# Editing a minibinder against a Chryseobacterium four helix bundle protein

The target is a four helix bundle protein from the Chryseobacterium group.

Target sequence: MDQMEIFFESPLYKKAEEIDDTLKSIAKLIPERKVFFVFMNALILKASGRITSNLIRAQESNRYDRKMHCAALVRSSCLEVSGLGEEFRKRGFSDSKYFSIVDRQIEEFRILFLDWVASFDNKQFITDRWGIFNPPGISINHKQNPDDIAHLLAEDDDNSNDEGLMDKLLGNDDD

Starting binder: MDPKMRKARNKFVAGMMEFHDIINATIDPKVKKKLKEIHEEALEEFEEFMEKYIEIKEKEEKQ

In silico complex, binder last:
């Protein structure tokens, strides 16, 4: 059985899809001529998309530090969705009451998210020398045998990599 | 709304999202604040432009 297929059927991933679907339904209520609300909607849908994409990125990795980094991005995106929903209310969007549904869905997501983060394998990690994404009890000076972590070090070396630092330095990030 | 106008609005919004990212990456807080102000003004002015464009097209159709 494919582990990603199991994950896509999980309550956590389904709740993220539910949030995205609710936001798309609210989007249909935005008057076409209200350009500022259309812009805000583009931002909120982009933030919603980052929730699902970072859940997938976390689940595809075996590294604790990469999973935790993705989890932090999921949290940040949920807060951004909530903040943009509040901004719709503040600016007088006539159907802004429906963002209360999104707020409830985010709280339900947060509860599931806590269990998901707690499930990350504390033994599958590369020491984070910046001290942010280490498993509990692991210091920034923790030494690891390269043979024991070779599979984690190789994780992102599939044949499609290299959008990283070099692309930013060259300024060639298309789209 | 006319599908061509909707497409143009969508392209404008996409461009404004790119500028939103540039603004968020701006370090100087006084410059960032000013850029946010003119970014919001541009969105409001485009909305007014669309309203005026529609009015003119409605008068043309009555002729």
């Amino acid at each position: 059985m494919d582990q990603m297929e199991i994950f896509f059927e999980s309550p956590l991933y389904k709740k993220a899809e539910e949030i995205d679907d609710t936001l798309k339904s609210i989007a249909k209520l935005i008057p076409e001529r209200k350009v500022f609300f259309v812009f805000m909607n583009a931002l909120i849908l982009k933030a919603s998309g980052r929730i699902t994409s970072n859940l997938i990125r976390a689940q595809e990795s075996n590294r604790y530090d990469r999973k935790m980094h993705c989890a932090a991005l999921v949290r940040s995106s949920c807060l951004e969705v909530s903040g943009l929903g509040e901004e719709f209310r503040k600016r007088g969007f006539s159907d802004s009451k429906y963002f209360s549904i999104v707020d409830r869905q985010i709280e339900e997501f947060r509860i599931l998210f806590l269990d998901w983060v707690a499930s990350f394998d504390n033994k599958q990690f590369i020491t984070d020398r910046w001290g942010i994404f280490n498993p509990p009890g692991i210091s920034i000076n923790h030494k690891q045998n390269p043979d024991d972590i070779a599979h984690l070090l190789a994780e992102d070396d599939d044949n499609s990599n290299d959008e990283g630092l070099m692309d930013k330095l060259l300024g060639n990030d298309d789209d | 709304m006319d599908p061509k106008m909707r497409k143009a609005r969508n392209k404008f919004v996409a461009g404004m999202m790119e500028f939103h990212d540039i603004i968020n990456a701006t370090i100087d807080p006084k410059v960032k604040k000013k850029l946010k102000e003119i970014h919001e003004e541009a969105l409001e002015e485009f909305e007014e432009f669309m309203e005026k464009y529609i009015e003119i097209k409605e008068k043309e159709e009555k002729q």

Every structure and effect described here comes from a computed assessment of the interface, not from a measurement.

## The target's Glu32 to Val35 stretch

The first candidate is D28S/M50V. Binder Asp28 sits in a loop with no steady target contact, while Met50, in helix 2, packs against target Val35. With these edits, predicted association is about on par with the baseline, which is still the starting design. Ser28 stays uninvolved, and Val50 touches target Val35 and Arg33. Binder Arg9 picks up Val35, and binder Glu47 loses its salt bridge to target Lys34. A smaller hydrophobic side chain seems adequate at position 50, but neither edit is kept.

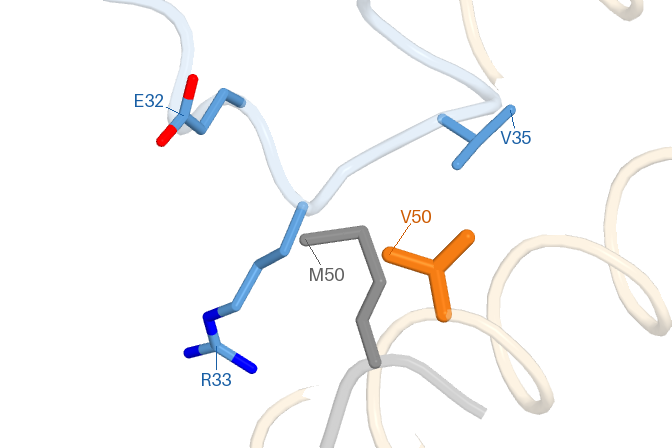
Close-up of M50V with target Glu32, Arg33 and Val35, with the old side chain in gray, the new one in orange and target residues in blue. Only one of the repeated predictions is pictured each time, with dashes for its possible hydrogen bonds; some don't hold up in repeat predictions, and the text doesn't count them.

Next is R9W. Binder Arg9, in helix 1, hydrogen bonds to the backbone of target Glu32 and packs against Val38. The predicted binding verdict is strongly unfavorable. The complex cannot be modelled with confidence, so there are no new contacts to interpret. Plausibly, a rigid indole cannot reproduce arginine's flexible reach to a backbone carbonyl. Arg9 stays.

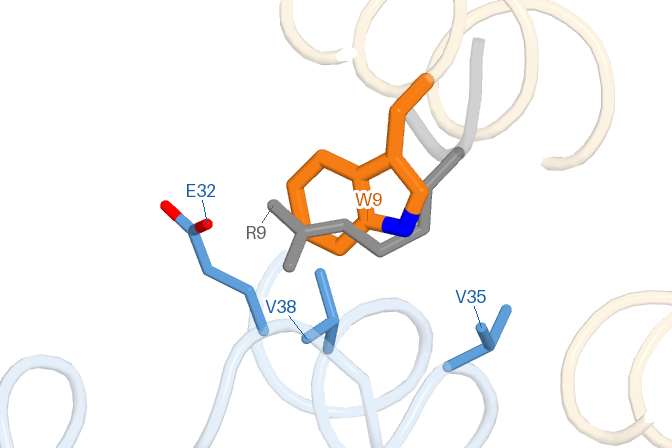
Close-up of R9W with target Glu32, Val35 and Val38.

F12M/E47S changes both helices. Binder Phe12 rests on target Val35. Glu47, in helix 2, packs against Lys34 and Val35, pairs with the Lys34 charge and hydrogen bonds to the Val35 backbone. If the binder takes on these edits, its engagement will likely be impaired. Met12 makes no steady contact. Ser47 keeps the hydrogen bond and packing at Val35 but lets go of Lys34, while binder Glu51 gains contact with target Arg33. Thinner coverage of this stretch may explain the drop, though the two edits cannot be separated. Both are discarded.

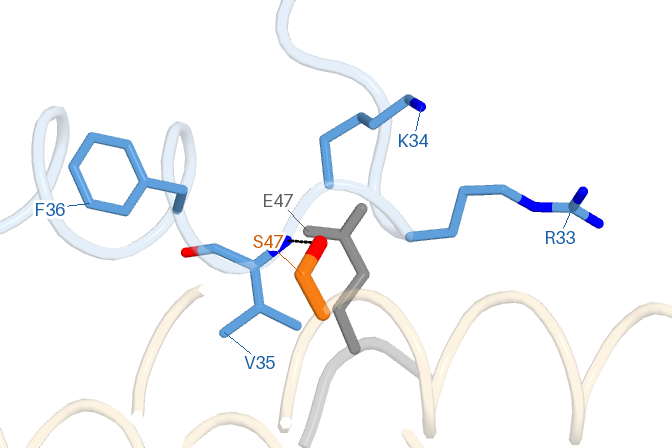
Close-up of E47S with target Arg33, Lys34, Val35 and Phe36.

## The hydrophobic patch around target Phe39

In M17F/F46I, the old residues are binder Met17, which lies across target Phe39, Ala42, Leu43 and Lys46 from helix 1, and binder Phe46, which packs against Val35 from helix 2. Carrying this pair, the binder is predicted to bind far less well than the baseline. Phe17 reaches the same residues as methionine, but Ile46 only grazes Val35, and binder Asp21 loses its salt bridge to target Lys46. The stiffer ring at 17 could fit poorly, the smaller side chain at 46 could leave a gap, or both. Neither is kept.

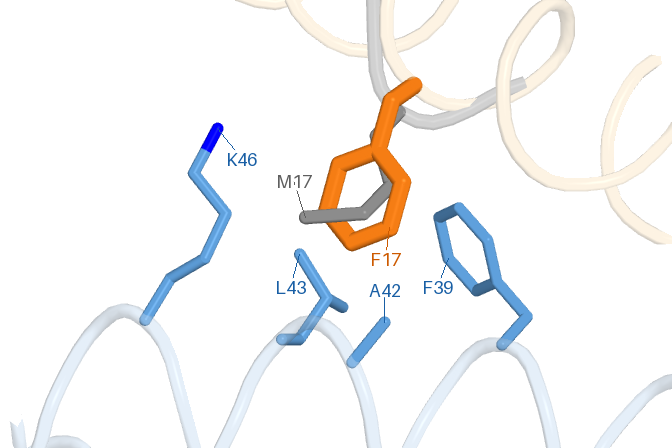
Close-up of M17F with target Phe39, Ala42, Leu43 and Lys46.

L43I alters binder Leu43, a helix 2 residue packed against target Phe36 and Phe39. For the binder carrying it, modelled association is favored over the baseline. Ile43 holds both rings and adds Val35, which binder Arg9 now touches too. Isoleucine branches closer to the backbone, which probably puts the same hydrophobic bulk in a better place. The Asp21 salt bridge to target Lys46 disappears here as well, so losing it need not be costly. L43I joins the baseline.

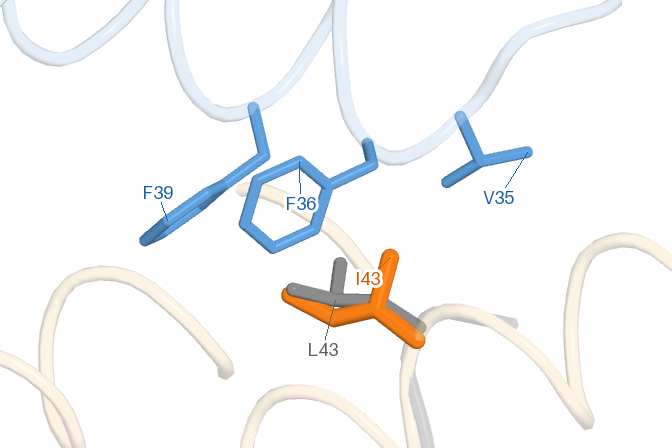
Close-up of L43I with target Val35, Phe36 and Phe39.

## Helix 2 opposite target Arg33 and Lys34

E47H replaces the binder glutamate that packs against target Lys34 and Val35, with a salt bridge to the former and a backbone hydrogen bond to the latter. The computed binding verdict is unfavorable. His47 still touches Val35, but its hydrogen bond goes to the Arg33 backbone and its contact with Lys34 is gone. As with serine, the likely problem is that the replacement cannot engage both Lys34 and Val35 as glutamate does. Glu47 stays.

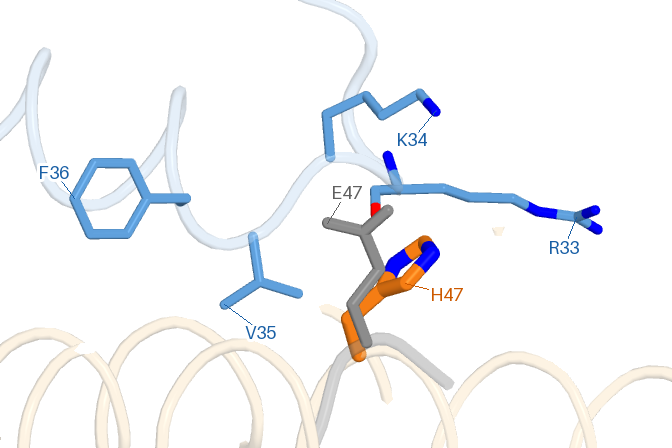
Close-up of E47H with target Arg33, Lys34, Val35 and Phe36.

One turn along is E51M. In the current baseline, binder Glu51 packs against target Arg33 and forms a salt bridge with it. With methionine here, engagement will likely be preserved. Met51 keeps the packing without the charge, suggesting that this ion pair adds little or that nonpolar contact makes up for it. The edit is not adopted.

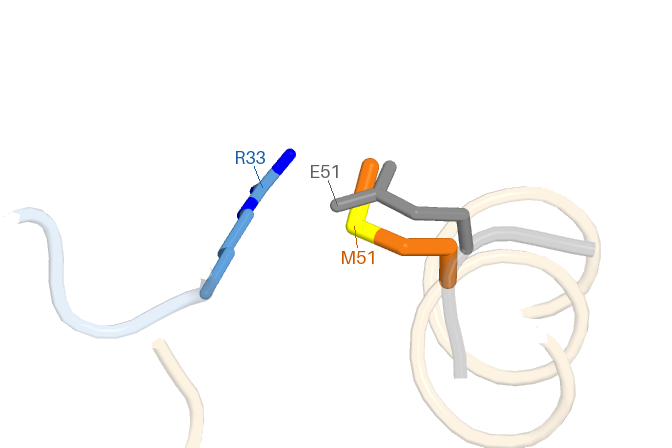
Close-up of E51M with target Arg33.

## The edges of the interface

F19L/H39Q combines binder Phe19, a helix 1 residue with no steady target contact, and binder His39, which packs against target Phe39 from helix 2. Carrying both edits, the binder is improved in predicted binding. Leu19 still makes no steady contact, and Gln39 only brushes Phe39. Binder Met1 loses contact with target Arg33, and the salt bridges from binder Glu47 to Lys34 and binder Glu58 to Arg33 vanish. The contacts do not explain the gain. The binder's helices may settle together differently, but neither edit can be credited alone. Both join L43I in the baseline.

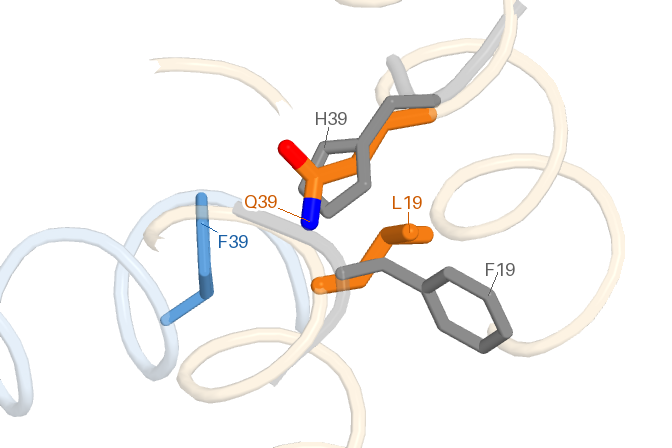
Close-up of H39Q and F19L with target Phe39.

I54T/E55D lies farther along helix 2, where binder Ile54 packs against target Arg33 and Glu55 has no steady partner. With this pair, predicted association is disfavored relative to the baseline. Thr54 hardly reaches Arg33 and Asp55 remains uninvolved. The Met1 contact with Arg33 and the Glu47 salt bridge to Lys34 both return without rescuing the candidate. Lost nonpolar packing could be responsible, as could aspartate's weaker preference for helices. The pair is dropped.

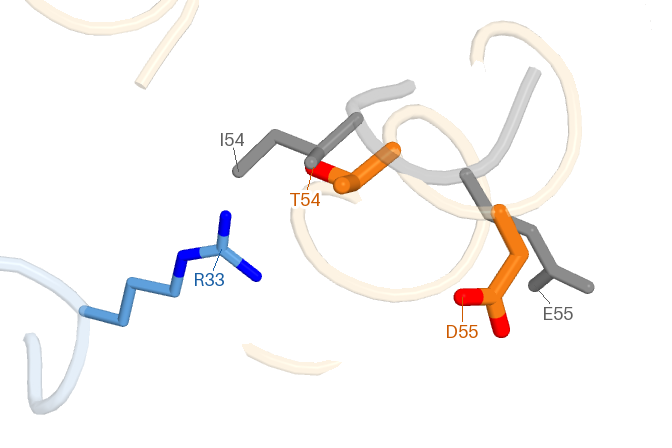
Close-up of I54T and E55D with target Arg33.

E44L concerns binder Glu44, in helix 2, which has no steady target contact. The predicted binding verdict is neutral. Leu44 just skims target Phe36, probably burying too little surface to matter. The baseline keeps Glu44.

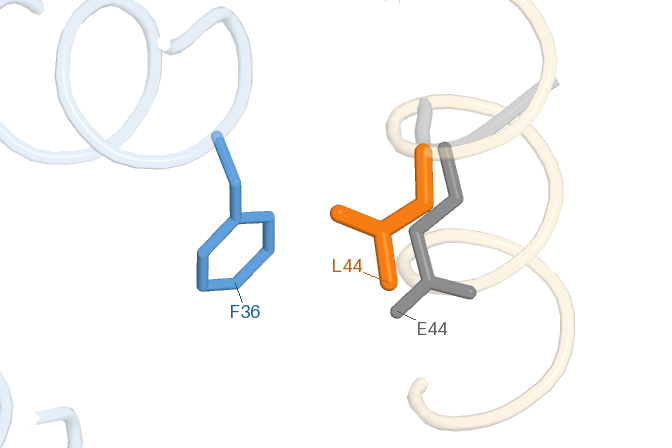
Close-up of E44L with target Phe36.

E40Q/E47P replaces two helix 2 glutamates. Binder Glu40 packs against target Phe36 and forms a salt bridge with Arg91, while Glu47 packs against Lys34 and Val35 and hydrogen bonds to the Val35 backbone. If the binder takes on both edits, its engagement will likely be severely impaired. Gln40 is left with marginal contact to Phe36 and Arg91, and Pro47 retains only the Val35 packing. Binder Ile43 slips off Val35, although Glu51 gains packing against Arg33. Proline may distort the helix, and glutamine cannot form a salt bridge, but their shares of the damage are unknown. Both are rejected.

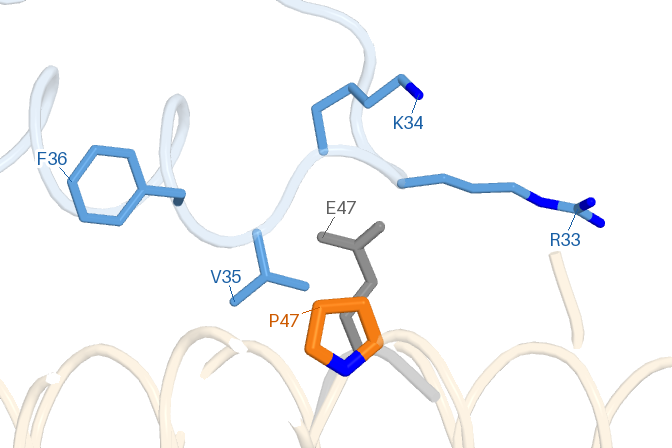
Close-up of E47P with target Arg33, Lys34, Val35 and Phe36.

E41K reverses the charge of binder Glu41, a helix 2 residue with no lasting target contact. Carrying it, the binder is essentially unchanged in predicted binding. Lys41 finds no partner either, which is presumably why its charge matters so little. The edit is not kept.

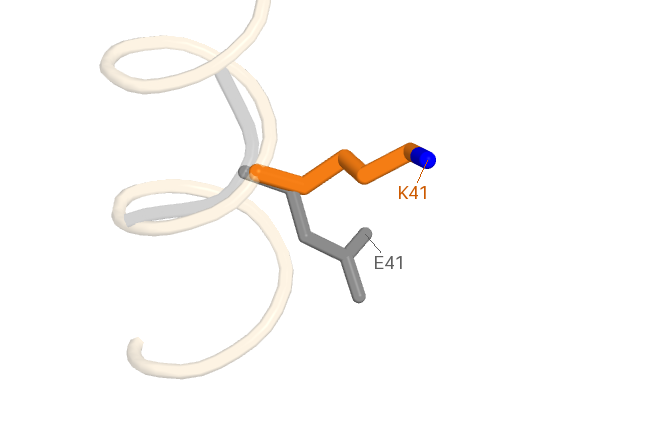
Close-up of E41K, with no target residue near enough to be drawn.

## The N-terminal region and outlying positions

M1Q changes the binder's first residue, Met1, which sits in a loop and packs against target Glu32. For the binder carrying it, modelled association is strongly disfavored relative to the baseline. Gln1 makes only glancing contact with Glu32 and Arg33. In helix 2, binder Met50 loses Arg33 and Val35, and Glu51 loses its salt bridge to Arg33. Methionine's nonpolar side chain may help seat this end of the binder, with effects beyond its own contact. Met1 stays.

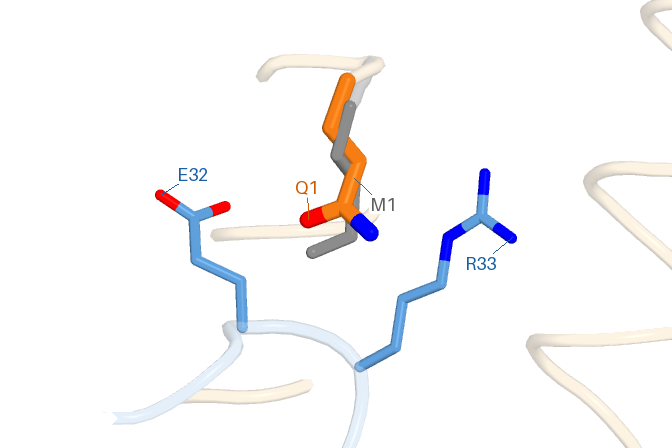
Close-up of M1Q with target Glu32 and Arg33.

K30E swaps the charge at binder Lys30, early in helix 2 and without a steady target contact. The computed binding verdict is neutral. Glu30 is equally uninvolved, so the site probably lies too far from the target for charge to count. The baseline is unchanged.

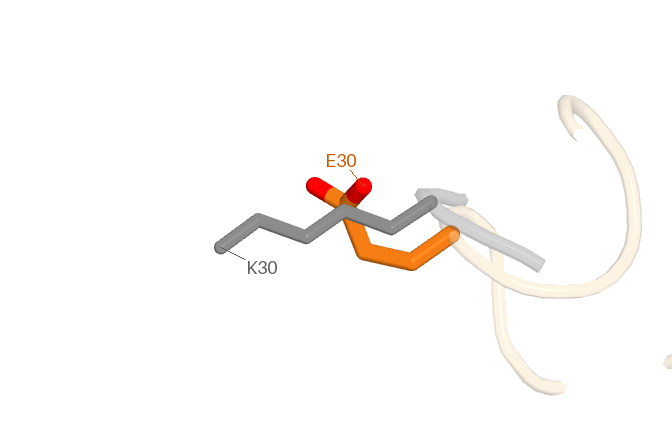
Close-up of K30E, with no target residue near enough to be drawn.

R9A edits binder Arg9, which now packs against target Val35 and Val38 as well as hydrogen bonding to the Glu32 backbone. With alanine here, engagement will likely be greatly impaired. Ala9 makes no steady contact, and binder Met50 comes away from Arg33 and Val35. New contacts appear without compensating: binder Arg6 packs against Glu32, Glu47 hydrogen bonds to the Phe36 backbone, and Glu51 pairs with Lys34. Since both large tryptophan and small alanine fare badly, the position seems to need arginine's combination of reach, flexibility and hydrogen bonding. Arg9 is retained.

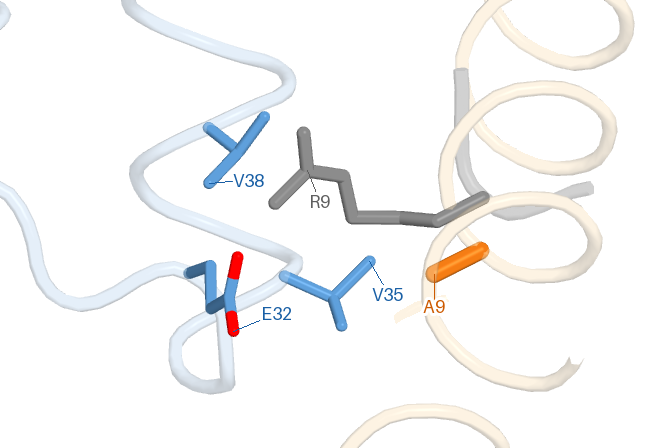
Close-up of R9A with target Glu32, Val35 and Val38.

K62A trims binder Lys62, at the far end of helix 2, where it has no steady target contact. Carrying it, the binder is about unchanged in predicted binding. Ala62 makes no steady contact either. Binder Glu47 regains its salt bridge to target Lys34 with no clear benefit, again suggesting that this ion pair is not decisive. The edit is left out.

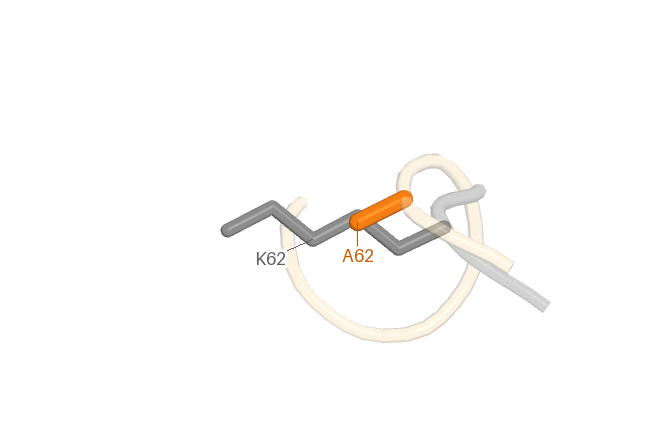
Close-up of K62A, with no target residue near enough to be drawn.

## The resulting interface

The best design overall carries F19L/H39Q/L43I. Its interface is modelled with confidence, and its predicted binding is far better than that of the starting design.

Final binder: MDPKMRKARNKFVAGMMELHDIINATIDPKVKKKLKEIQEEAIEEFEEFMEKYIEIKEKEEKQ

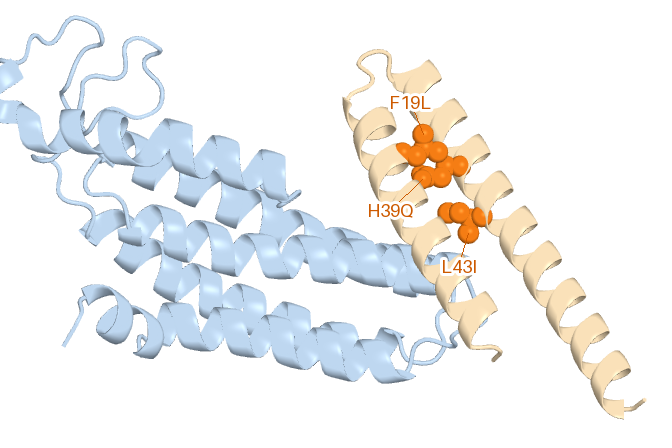
The whole final complex, with the target in pale blue, the binder in pale orange and the side chains that differ from the start as orange spheres.

The predictions favor close hydrophobic coverage of target Val35, Phe36 and Phe39. Isoleucine at binder position 43 reaches all of them and is preferred to leucine. Binder Phe12, Phe46 and Met50 surround Val35, while Val13, Met16, Met17 and His20 cover Phe39. Phe12, Met17 and Phe46 are worth keeping, though they are only tested in paired edits. Leu19 and Gln39 are favored together, for reasons that remain unclear.

Along target Glu32 to Val35, the predictions favor arginine at binder position 9 and glutamate at 47, both bonding to the target's backbone while packing against its side chains, plus methionine at position 1. Paired edits also support, less firmly, Ile54 against target Arg33 and Glu40 against Phe36 and Arg91. The salt bridges to target Arg33, Lys34 and Lys46 appear dispensable, and edits at binder positions 30, 41, 44 and 62 make little difference. What the predictions argue against is replacing Arg9 or Glu47, trading Met1 for polar glutamine, putting proline in the middle of helix 2, or thinning the packing around target Val35.